# Fitting an antibody to an acidic surface on a bacterial macro domain

This site mixes acidic side chains, hydrophobic residues and backbone groups that can form hydrogen bonds. Each asks something different of a binder, and any polar group that becomes buried must make up for the water it loses. The target is a bacterial macro domain-containing protein, possibly just one domain of it, and the binder is an antibody Fv. All structures and binding effects here are inferred by computation, not observed in experiments.

Target sequence: MHIEKLEPGEVFVFGANATGAHGAGAARTAYEKFGAVWGQGNGLQGQSYGIDTMSGREVMAREVDVFLDFARQHPELTFLVTPIGCGIAGYTPAEVAPLFGDVPENVVLPEQFTEVLGD

Starting antibody: VH: QVQLVQSGGGVVQPRRSLRLSCAASGFTFSKYRMHWVRQAPGKGLEWVAVIKRKPNVKYYADSVKGRFTVSRDNSKNTLYLQMNSLRAEDTSVYYCARASYYKRGGYRIYQYFDTWGQGTLVTVSS VL: QPVLTQPPSASGSPGQRVTISCSGSSSYMGRSYLNWYQQLPGTAPKLLIYSNNKRPSGVPDRFSGSKSGTSASLAISGLQSEDEAVYYCAASKRPSSKNVVFGGGTKLTVL

A model of the two together, with the target as the first chain:
């Protein structure tokens, strides 16, 4: 999955840690290109949104639910979800994709997740 | 070459049922989202239903919800529309359509109908 | 109330350029990608334009599309008698949208 540029109203959704140390992977891309804020872990940051994937499965599940509620409240935005949790956090797409089983229309899942979900 | 060949139309009385079929060939049917679109005589196109790759995930226009059921048999490369409790206003040519996607960076950005069946007339009259 | 509004008819002479408009509310059109379908008399619709302005293989370059804000246009240059058809704009509001919404269609007559 590779996005070099966002259209207006698009938001890059990346896997973060609780401290907002955006030093590698999708978090570094969000920091360098899409306005993520060093020191801010979760939530909307410029044209990016952080989901804490580094504090255990239950935290990640809650963070995904918070994200989905946020997306429902912002129908004017389009959220491009990276394969969160599938890098350093060590989860598989089979483990993470089910957290995205019921998403609003403005949430776009990566192919690794849509393949698991049969979409 | 990609084809959608339809069958199953006809004339039926109100409150009766009819089942439409759409046979796919020339592509991997199980990889595509499929739609039904209808057109009343002399009128425009109206979206009716969608079924995803997983056959249990399906959605309907409000005008047909509760009366129509879309289904697919991926082993037979066939899409179906079961139409129950038919009304005069259901009189239309029914088209099946294959959805394709414009992708950017591995994301499906939007869908469009790149292939249509030839259409099947359903007439509901007393 | 149609979500996408098209003029019911348009006309032109062979060789001319004609445009067919499609409009809708900002909440629907602002984030939507526009497709155009051509329906020749007695036939199924055929994809003509996708992604606002892209042509599938086999569609001549005299067909072009554009979109600005809440309005979109299909332009046909070098009009030919075989272009006589009904033209439908169509949109999905979101990449993940389940449905597709069609305009009412524009019947193009070639003099």
């Amino acid at each position: 999955m590779h996005i070099e540029k966002l259209e207006p109203g698009e938001v890059f959704v990346f896997g973060a840690n609780a401290t907002g140390a955006h030093g590698a992977g999708a978090a570094r891309t969000a920091y360098e290109k899409f306005g993520a804020v060093w020191g801010q872990g979760n939530g909307l940051q410029g044209q990016s949104y952080g989901i804490d994937t580094m504090s255990g499965r239950e935290v990640m599940a809650r963070e995904v639910d918070v994200f989905l509620d946020f997306a429902r409240q912002h129908p004017e935005l389009t959220f491009l979800v990276t394969p969160i949790g599938c890098g350093i956090a060590g989860y598989t797409p089979a483990e993470v994709a089910p957290l995205f089983g019921d998403v609003p229309e403005n949430v776009v899942l990566p192919e690794q997740f849509t393949e698991v979900l049969g979409d | 070459q990609v084809q959608l060949v339809q069958s199953g139309g006809g004339v039926v009385q109100p409150r009766r049922s009819l089942r439409l079929s759409c046979a796919a060939s020339g592509f991997t049917f199980s990889k595509y989202r499929m739609h039904w679109v209808r057109q009343a005589p002399g009128k425009g196109l109206e979206w009716v239903a969608v079924i995803k790759r997983k056959p249990n995930v399906k959605y309907y226009a409000d005008s047909v919800k509760g009366r129509f059921t879309v289904s697919r048999d991926n082993s037979k490369n066939t899409l179906y529309l079961q139409m129950n409790s038919l009304r005069a206003e259901d009189t239309s040519v029914y088209y099946c359509a294959r959805a394709s996607y414009y992708k950017r960076g591995g994301y499906r950005i939007y869908q469009y109908f790149d292939t249509w069946g030839q259409g099947t007339l359903v007439t509901v009259s007393s | 109330q149609p979500v996408l509004t098209q003029p019911p008819s348009a006309s032109g002479s062979p060789g001319q350029r004609v445009t067919i408009s499609c409009s809708g509310s900002s909440s629907y059109m602002g984030r939507s990608y526009l497709n155009w379908y051509q329906q020749l008399p007695g036939t199924a619709p055929k994809l003509l334009i996708y992604s606002n302005n892209k042509r599938p293989s086999g569609v001549p370059d005299r067909f072009s599309g554009s979109k600005s804000g809440t309005s979109a246009s299909l332009a046909i240059s070098g009009l030919q008698s075989e272009d006589e058809a009904v033209y439908y704009c169509a949109a999905s509001k979101r990449p993940s949208s389940k449905n597709v919404v069609f305009g009412g269609g524009t019947k193009l007559t070639v003099l």

Numbering runs sequentially along each chain shown, not by an antibody convention. Each design is made from, and compared with, the best one so far, called the reference.

## 1. Light-chain positions 94, 95 and 97

This design changes light-chain arginine 94 to lysine, proline 95 to aspartate and serine 97 to methionine, all in CDR-L3. It should bind less tightly than the reference, which remains the starting antibody.

Arg94 hydrogen-bonds to the target's Pro75 backbone and rests against Glu105 and Asn106, whereas lysine turns to Glu10 and Thr78. Asp95 puts a charge against the target's hydrophobic Val108, and light-chain Ser96 loses its bond to the Val107 backbone. Either could outweigh the new salt bridges, but the mutations cannot be judged separately.

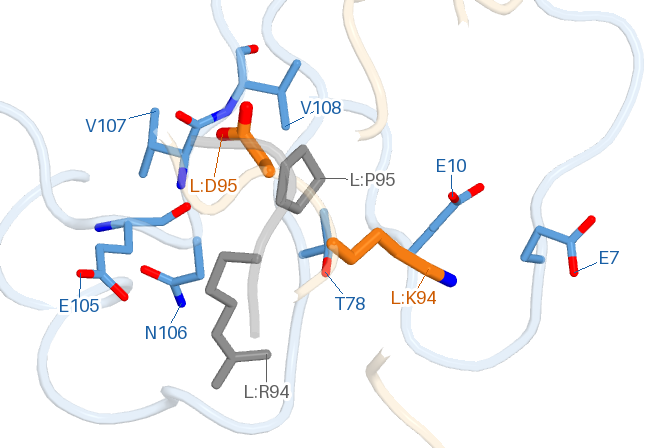
Light-chain arginine 94 to lysine and proline 95 to aspartate near target Glu10, Thr78 and Val108, with old side chains gray, new ones orange and target residues blue. In every panel, a dashed line is a polar contact in that particular model; the description keeps to bonds found in a majority of the models.

## 2. Heavy-chain position 52

For heavy-chain lysine 52 to leucine, in CDR-H2, the prediction is improved binding. This becomes the reference.

Lysine both lies against the target's Asp119 and forms a salt bridge with it. Leucine keeps only the packing, while heavy-chain Arg53 and Tyr107 gain hydrogen bonds to the backbone of target Asp119 and Thr82, respectively. Heavy-chain Arg33 also pairs with Asp119, so another positive charge here may cost more to desolvate than it returns.

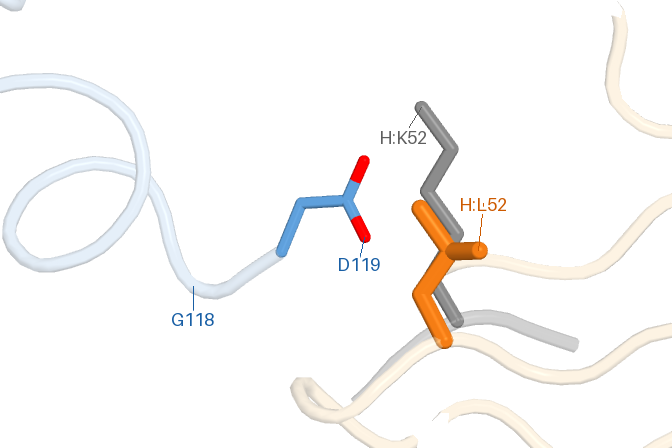
Heavy-chain lysine 52 to leucine beside target Gly118 and Asp119.

## 3. Heavy-chain position 103

Changing heavy-chain lysine 103 to asparagine, in CDR-H3, brings a predicted gain in complex formation. The mutation is carried forward.

The salt bridge to target Glu111 disappears, and asparagine finds no lasting partner. Elsewhere, heavy-chain Ile109 settles against target Val108, light-chain Pro95 meets Thr78, and light-chain Lys98 gains a hydrogen bond with Glu105, although the recent Thr82 bond goes. Releasing Glu111 may let the loops seat better.

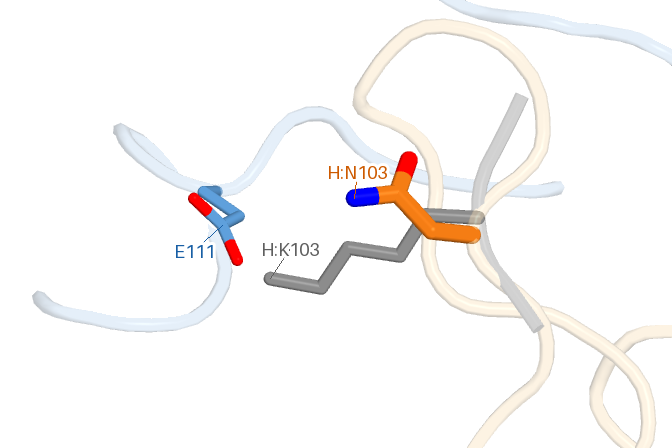
Heavy-chain lysine 103 to asparagine near target Glu111.

## 4. Light-chain positions 94, 96 and 97

Light-chain arginine 94 to histidine, serine 96 to isoleucine and serine 97 to threonine together weaken predicted affinity greatly. The reference stays.

His94 reaches the target's Glu10 and Thr78 in place of Glu105. Ser96 hydrogen-bonds to the target backbone at Glu105 and Val107, but isoleucine makes no stable contact. Thr97 also loses serine's bond to Glu105. The loop's weakened hold on this stretch is a plausible cause, though no single mutation can be blamed.

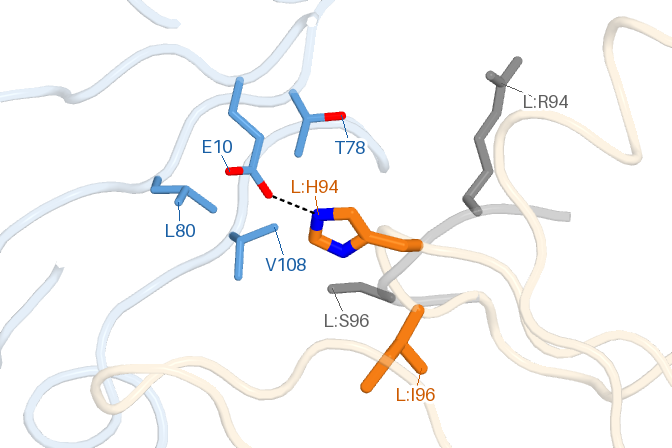
Light-chain arginine 94 to histidine and serine 96 to isoleucine near target Glu10, Thr78, Leu80 and Val108, with the old binder laid onto the new pose.

## 5. Heavy-chain position 104

With heavy-chain arginine 104 to glutamine, predicted affinity is sharply diminished versus the reference. The arginine is kept.

This CDR-H3 arginine lies against the target's Ile3, hydrogen-bonds to the Lys5 backbone and pairs with Glu10. Shorter, neutral glutamine keeps none of this, and neighboring heavy-chain Gly105 loses its backbone bond to target His2. Arginine's reach and charge appear to fasten the loop to the target's N-terminal segment.

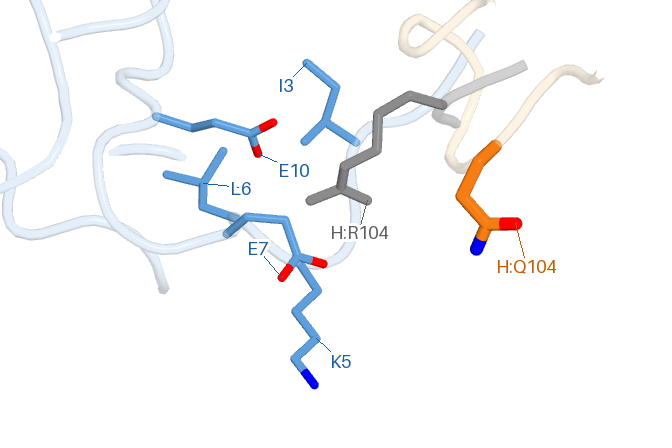
Heavy-chain arginine 104 to glutamine near target Ile3, Lys5 and Glu10.

## 6. Heavy-chain position 28 and light-chain positions 94 and 98

The design combining heavy-chain threonine 28 to aspartate with light-chain arginine 94 to glycine and lysine 98 to arginine should bind more tightly than the reference. All three mutations are carried forward.

Position 28, in CDR-H1, has no persistent target contact either way. Gly94 gives up most of arginine's contact with target Glu105, and Arg98 trades lysine's bond to that residue for glancing contacts with Asp102, Val103 and Asp119. Meanwhile, light-chain Ser96 adds a bond to the Glu105 backbone, Ser97 moves against Glu105, and Pro95 reaches Asn106. Glycine may let CDR-L3 fit more closely, but the credit belongs to the set.

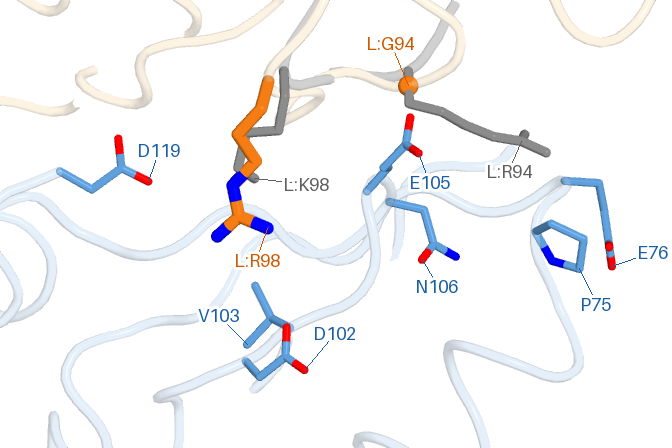
Light-chain arginine 94 to glycine and lysine 98 to arginine near target Asp102, Val103, Glu105 and Asp119.

## 7. Heavy-chain position 53

For heavy-chain arginine 53 to lysine, the computed result is essentially unaltered binding. Arginine stays.

From CDR-H2, arginine pairs with the target's Glu115 and hydrogen-bonds to the backbone at Thr114, Gly118 and Asp119. Lysine merely rests against Gly118 and Asp119. The contacts do not explain why so much can go at so little cost.

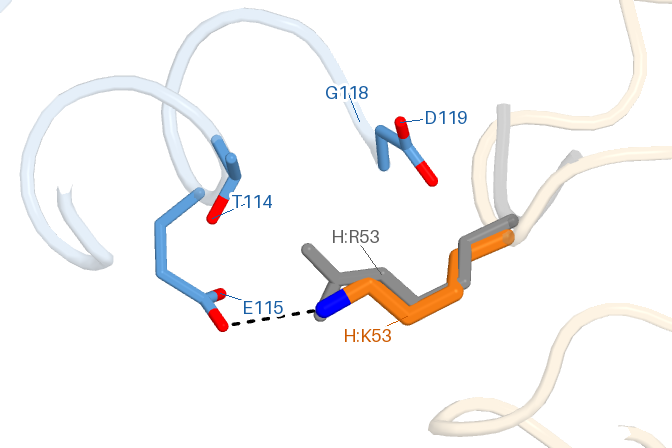
Heavy-chain arginine 53 to lysine near target Thr114, Glu115, Gly118 and Asp119.

## 8. Light-chain position 31

Light-chain arginine 31 to lysine, in CDR-L1, makes no clear difference to predicted complex formation. The reference is unchanged.

Both residues hydrogen-bond to the backbone of target Glu76, though only arginine also packs against it. A long, positive hydrogen-bond donor seems sufficient here.

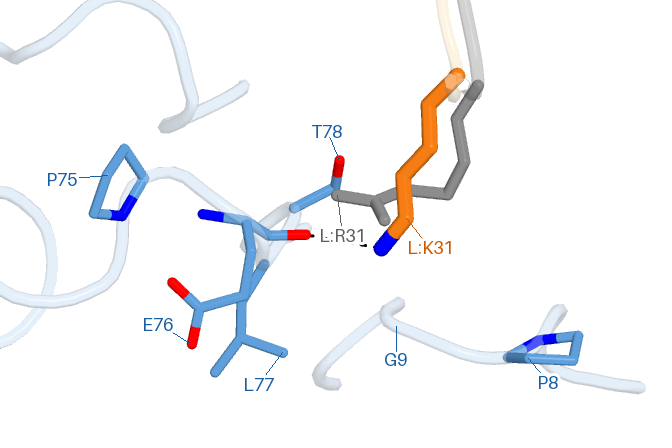
Light-chain arginine 31 to lysine near target Pro75, Glu76 and Leu77.

## 9. Heavy-chain positions 103 and 107 and light-chain position 98

Heavy-chain asparagine 103 to lysine and tyrosine 107 to phenylalanine, with light-chain arginine 98 to lysine, are expected to weaken affinity substantially. None is kept.

Tyr107, in CDR-H3, sits among the target's Met1, Ile3, Leu80, Val81, Val108, Leu109 and Pro110, and bonds to the Val81 backbone. Phenylalanine lacks the hydroxyl for that bond and also loses touch with Leu109 and Pro110. Lys103 restores the Glu111 salt bridge, while Lys98 only brushes Asp119. The missing hydroxyl is a reasonable suspect, but this design also reverses the favorable mutation from design 3.

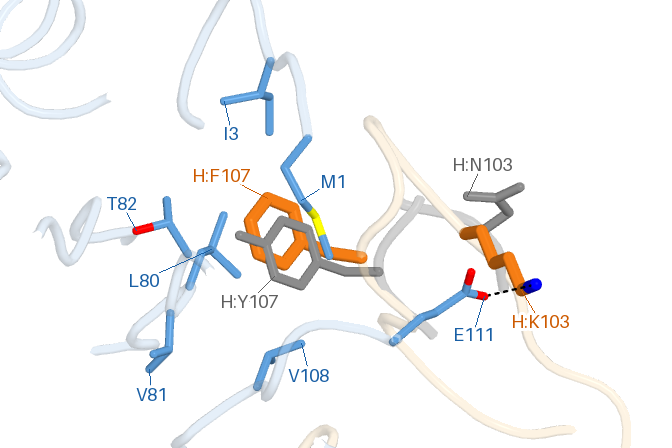
Heavy-chain tyrosine 107 to phenylalanine and asparagine 103 to lysine near target Met1, Ile3, Leu80, Val81, Val108 and Glu111.

## 10. Heavy-chain position 113 and light-chain positions 28 and 96

With heavy-chain phenylalanine 113 to leucine, light-chain tyrosine 28 to asparagine and light-chain serine 96 to asparagine, modelled affinity falls far below the reference. The set is dropped.

Asn96 bonds to the target backbone at Pro104 and Val107 but loses serine's bonds to Glu105, as does neighboring Ser97. Neither aromatic residue nor its replacement holds a target contact. The aromatics may support CDR-H3 and CDR-L1 from within, so the loss cannot be assigned to position 96 alone.

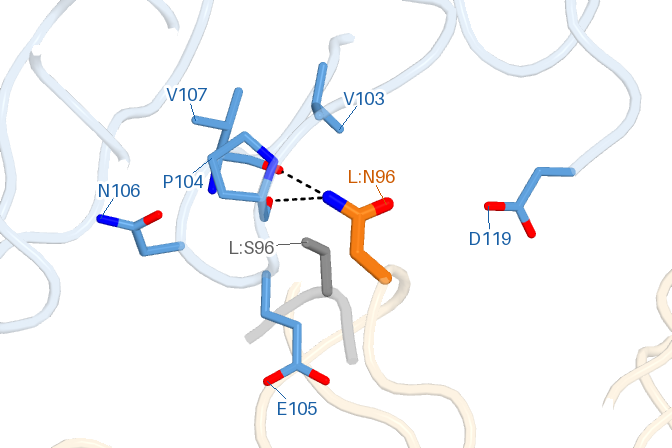
Light-chain serine 96 to asparagine near target Pro104, Glu105 and Val107.

## 11. Heavy-chain position 52

The heavy-chain leucine 52 to arginine variant should bind far less tightly than the reference. Leucine stays.

Arginine keeps the packing on target Asp119 and adds a salt bridge, while heavy-chain Arg53 loses its bonds to Thr114 and Gly118. Both lysine and arginine pair with Asp119 from here, and both fare worse than leucine. Crowding positive charges around this aspartate may be unfavorable.

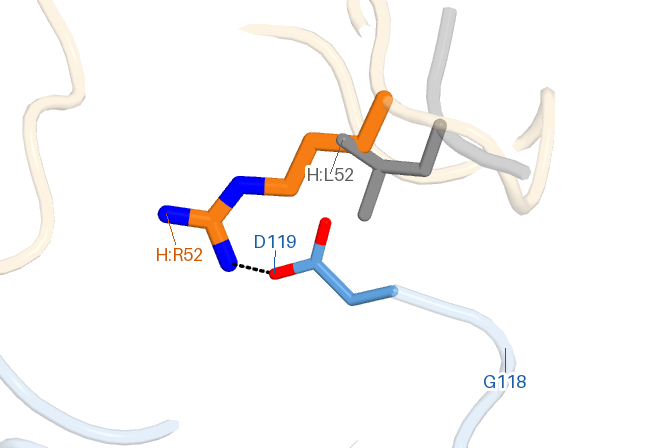
Heavy-chain leucine 52 to arginine beside target Gly118 and Asp119.

## 12. Heavy-chain position 108

For heavy-chain arginine 108 to lysine, the prediction is about the same binding. The reference keeps arginine.

Either side chain only grazes the target's Val108. This CDR-H3 position seems to contribute little directly, which would explain why a charge-preserving swap is tolerated.

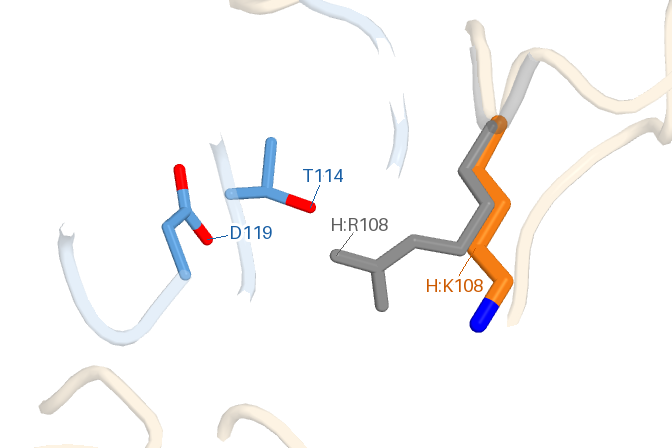
Heavy-chain arginine 108 to lysine, shown with target Thr114 and Asp119.

## 13. Light-chain position 96

Light-chain serine 96 to valine causes a large predicted loss in complex formation. Serine is kept.

Valine lies against target Glu105 and Val108 but makes none of serine's bonds to the Glu105 and Val107 backbone. New bonds from CDR-H3 to Glu111 do not compensate. This mutation isolates position 96, and it suggests a need for a small side chain with a well-placed hydroxyl, consistent with the isoleucine and asparagine designs.

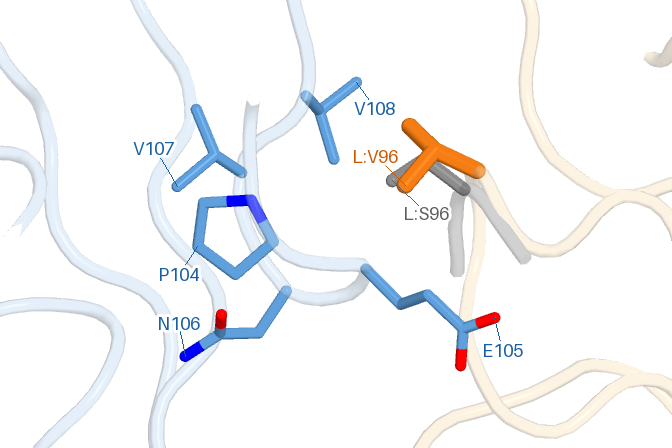
Light-chain serine 96 to valine near target Glu105, Val107 and Val108.

## 14. Light-chain position 95

Light-chain proline 95 to phenylalanine is predicted to weaken affinity markedly. Proline stays.

Proline fits against the target's Thr78, Asn106 and Val108. Phenylalanine loses Asn106, heavy-chain Ile109 leaves target Val108, and CDR-H3 again picks up Glu111. Proline's compact ring and restricted backbone probably shape CDR-L3 in a way that a bulky aromatic cannot.

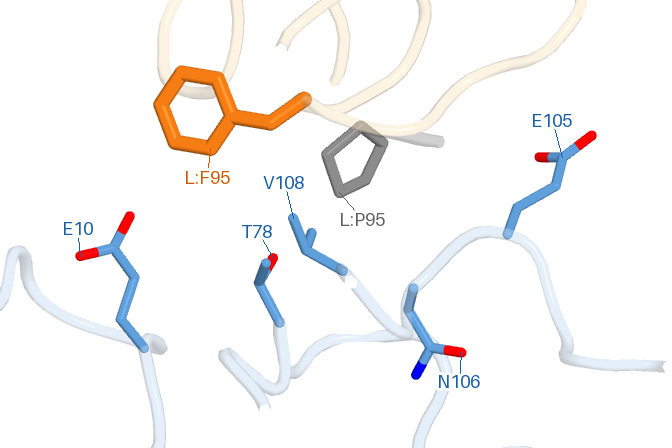
Light-chain proline 95 to phenylalanine near target Thr78, Asn106 and Val108.

## 15. Heavy-chain positions 105 and 109 and light-chain position 94

With heavy-chain glycine 105 to arginine, heavy-chain isoleucine 109 to proline and light-chain glycine 94 to aspartate, predicted affinity is greatly diminished. The reference stands.

In the reference, Gly105 bonds backbone to backbone with target His2, Ile109 covers Val108, and Gly94 lies just within reach of Glu105. The variant cannot be placed reliably on the target, so its contacts are unknown. Arginine could crowd CDR-H3, proline could distort it, and aspartate could repel nearby glutamates, but these remain guesses.

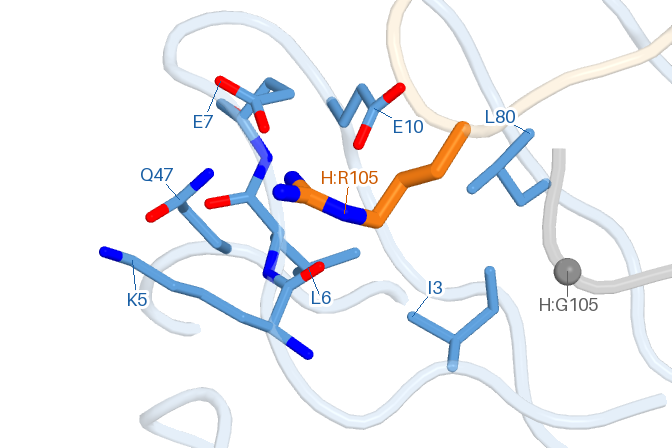
Heavy-chain glycine 105 to arginine near target Ile3, Lys5 and Glu10, with the variant laid onto the earlier design's pose.

## What this target wants from a binder

Design 6 is the best overall, with a confidently modelled interface and far better predicted binding than the start. It carries heavy-chain Asp28, Leu52 and Asn103 with light-chain Gly94 and Arg98.

Final antibody: VH: QVQLVQSGGGVVQPRRSLRLSCAASGFDFSKYRMHWVRQAPGKGLEWVAVILRKPNVKYYADSVKGRFTVSRDNSKNTLYLQMNSLRAEDTSVYYCARASYYNRGGYRIYQYFDTWGQGTLVTVSS VL: QPVLTQPPSASGSPGQRVTISCSGSSSYMGRSYLNWYQQLPGTAPKLLIYSNNKRPSGVPDRFSGSKSGTSASLAISGLQSEDEAVYYCAASKGPSSRNVVFGGGTKLTVL

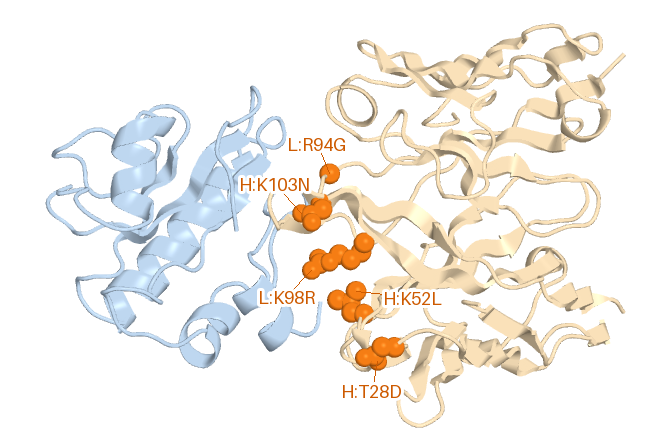
The whole final complex, with the target pale blue, the binder pale orange and side chains that differ from the start as orange spheres.

On the heavy chain, the predictions favor Arg104 reaching the target's Glu10 and Lys5 backbone, nonpolar leucine at 52 against Asp119, and neutral asparagine at 103. They also support keeping Tyr107 in the hydrophobic patch around target Val81, Gly105 beside His2 and Ile109 on Val108, although these are only changed in combinations.

On the light chain, they favor compact Pro95 against target Thr78, Asn106 and Val108, and Ser96 bonding to the backbone at Glu105 and Val107. Gly94 and Arg98 are supported only as a set with heavy-chain Asp28. Lysine can stand in for arginine at heavy-chain 53 and 108 and at light-chain 31.

The predictions argue against bulk at light-chain 95, hydrophobic side chains at light-chain 96, and positive charge at heavy-chain 52 or 103. Despite the acidic surface, an extra salt bridge is no guarantee of better predicted binding, and charge appears most useful where the side chain also packs well and bonds to the target's backbone, as heavy-chain Arg104 does.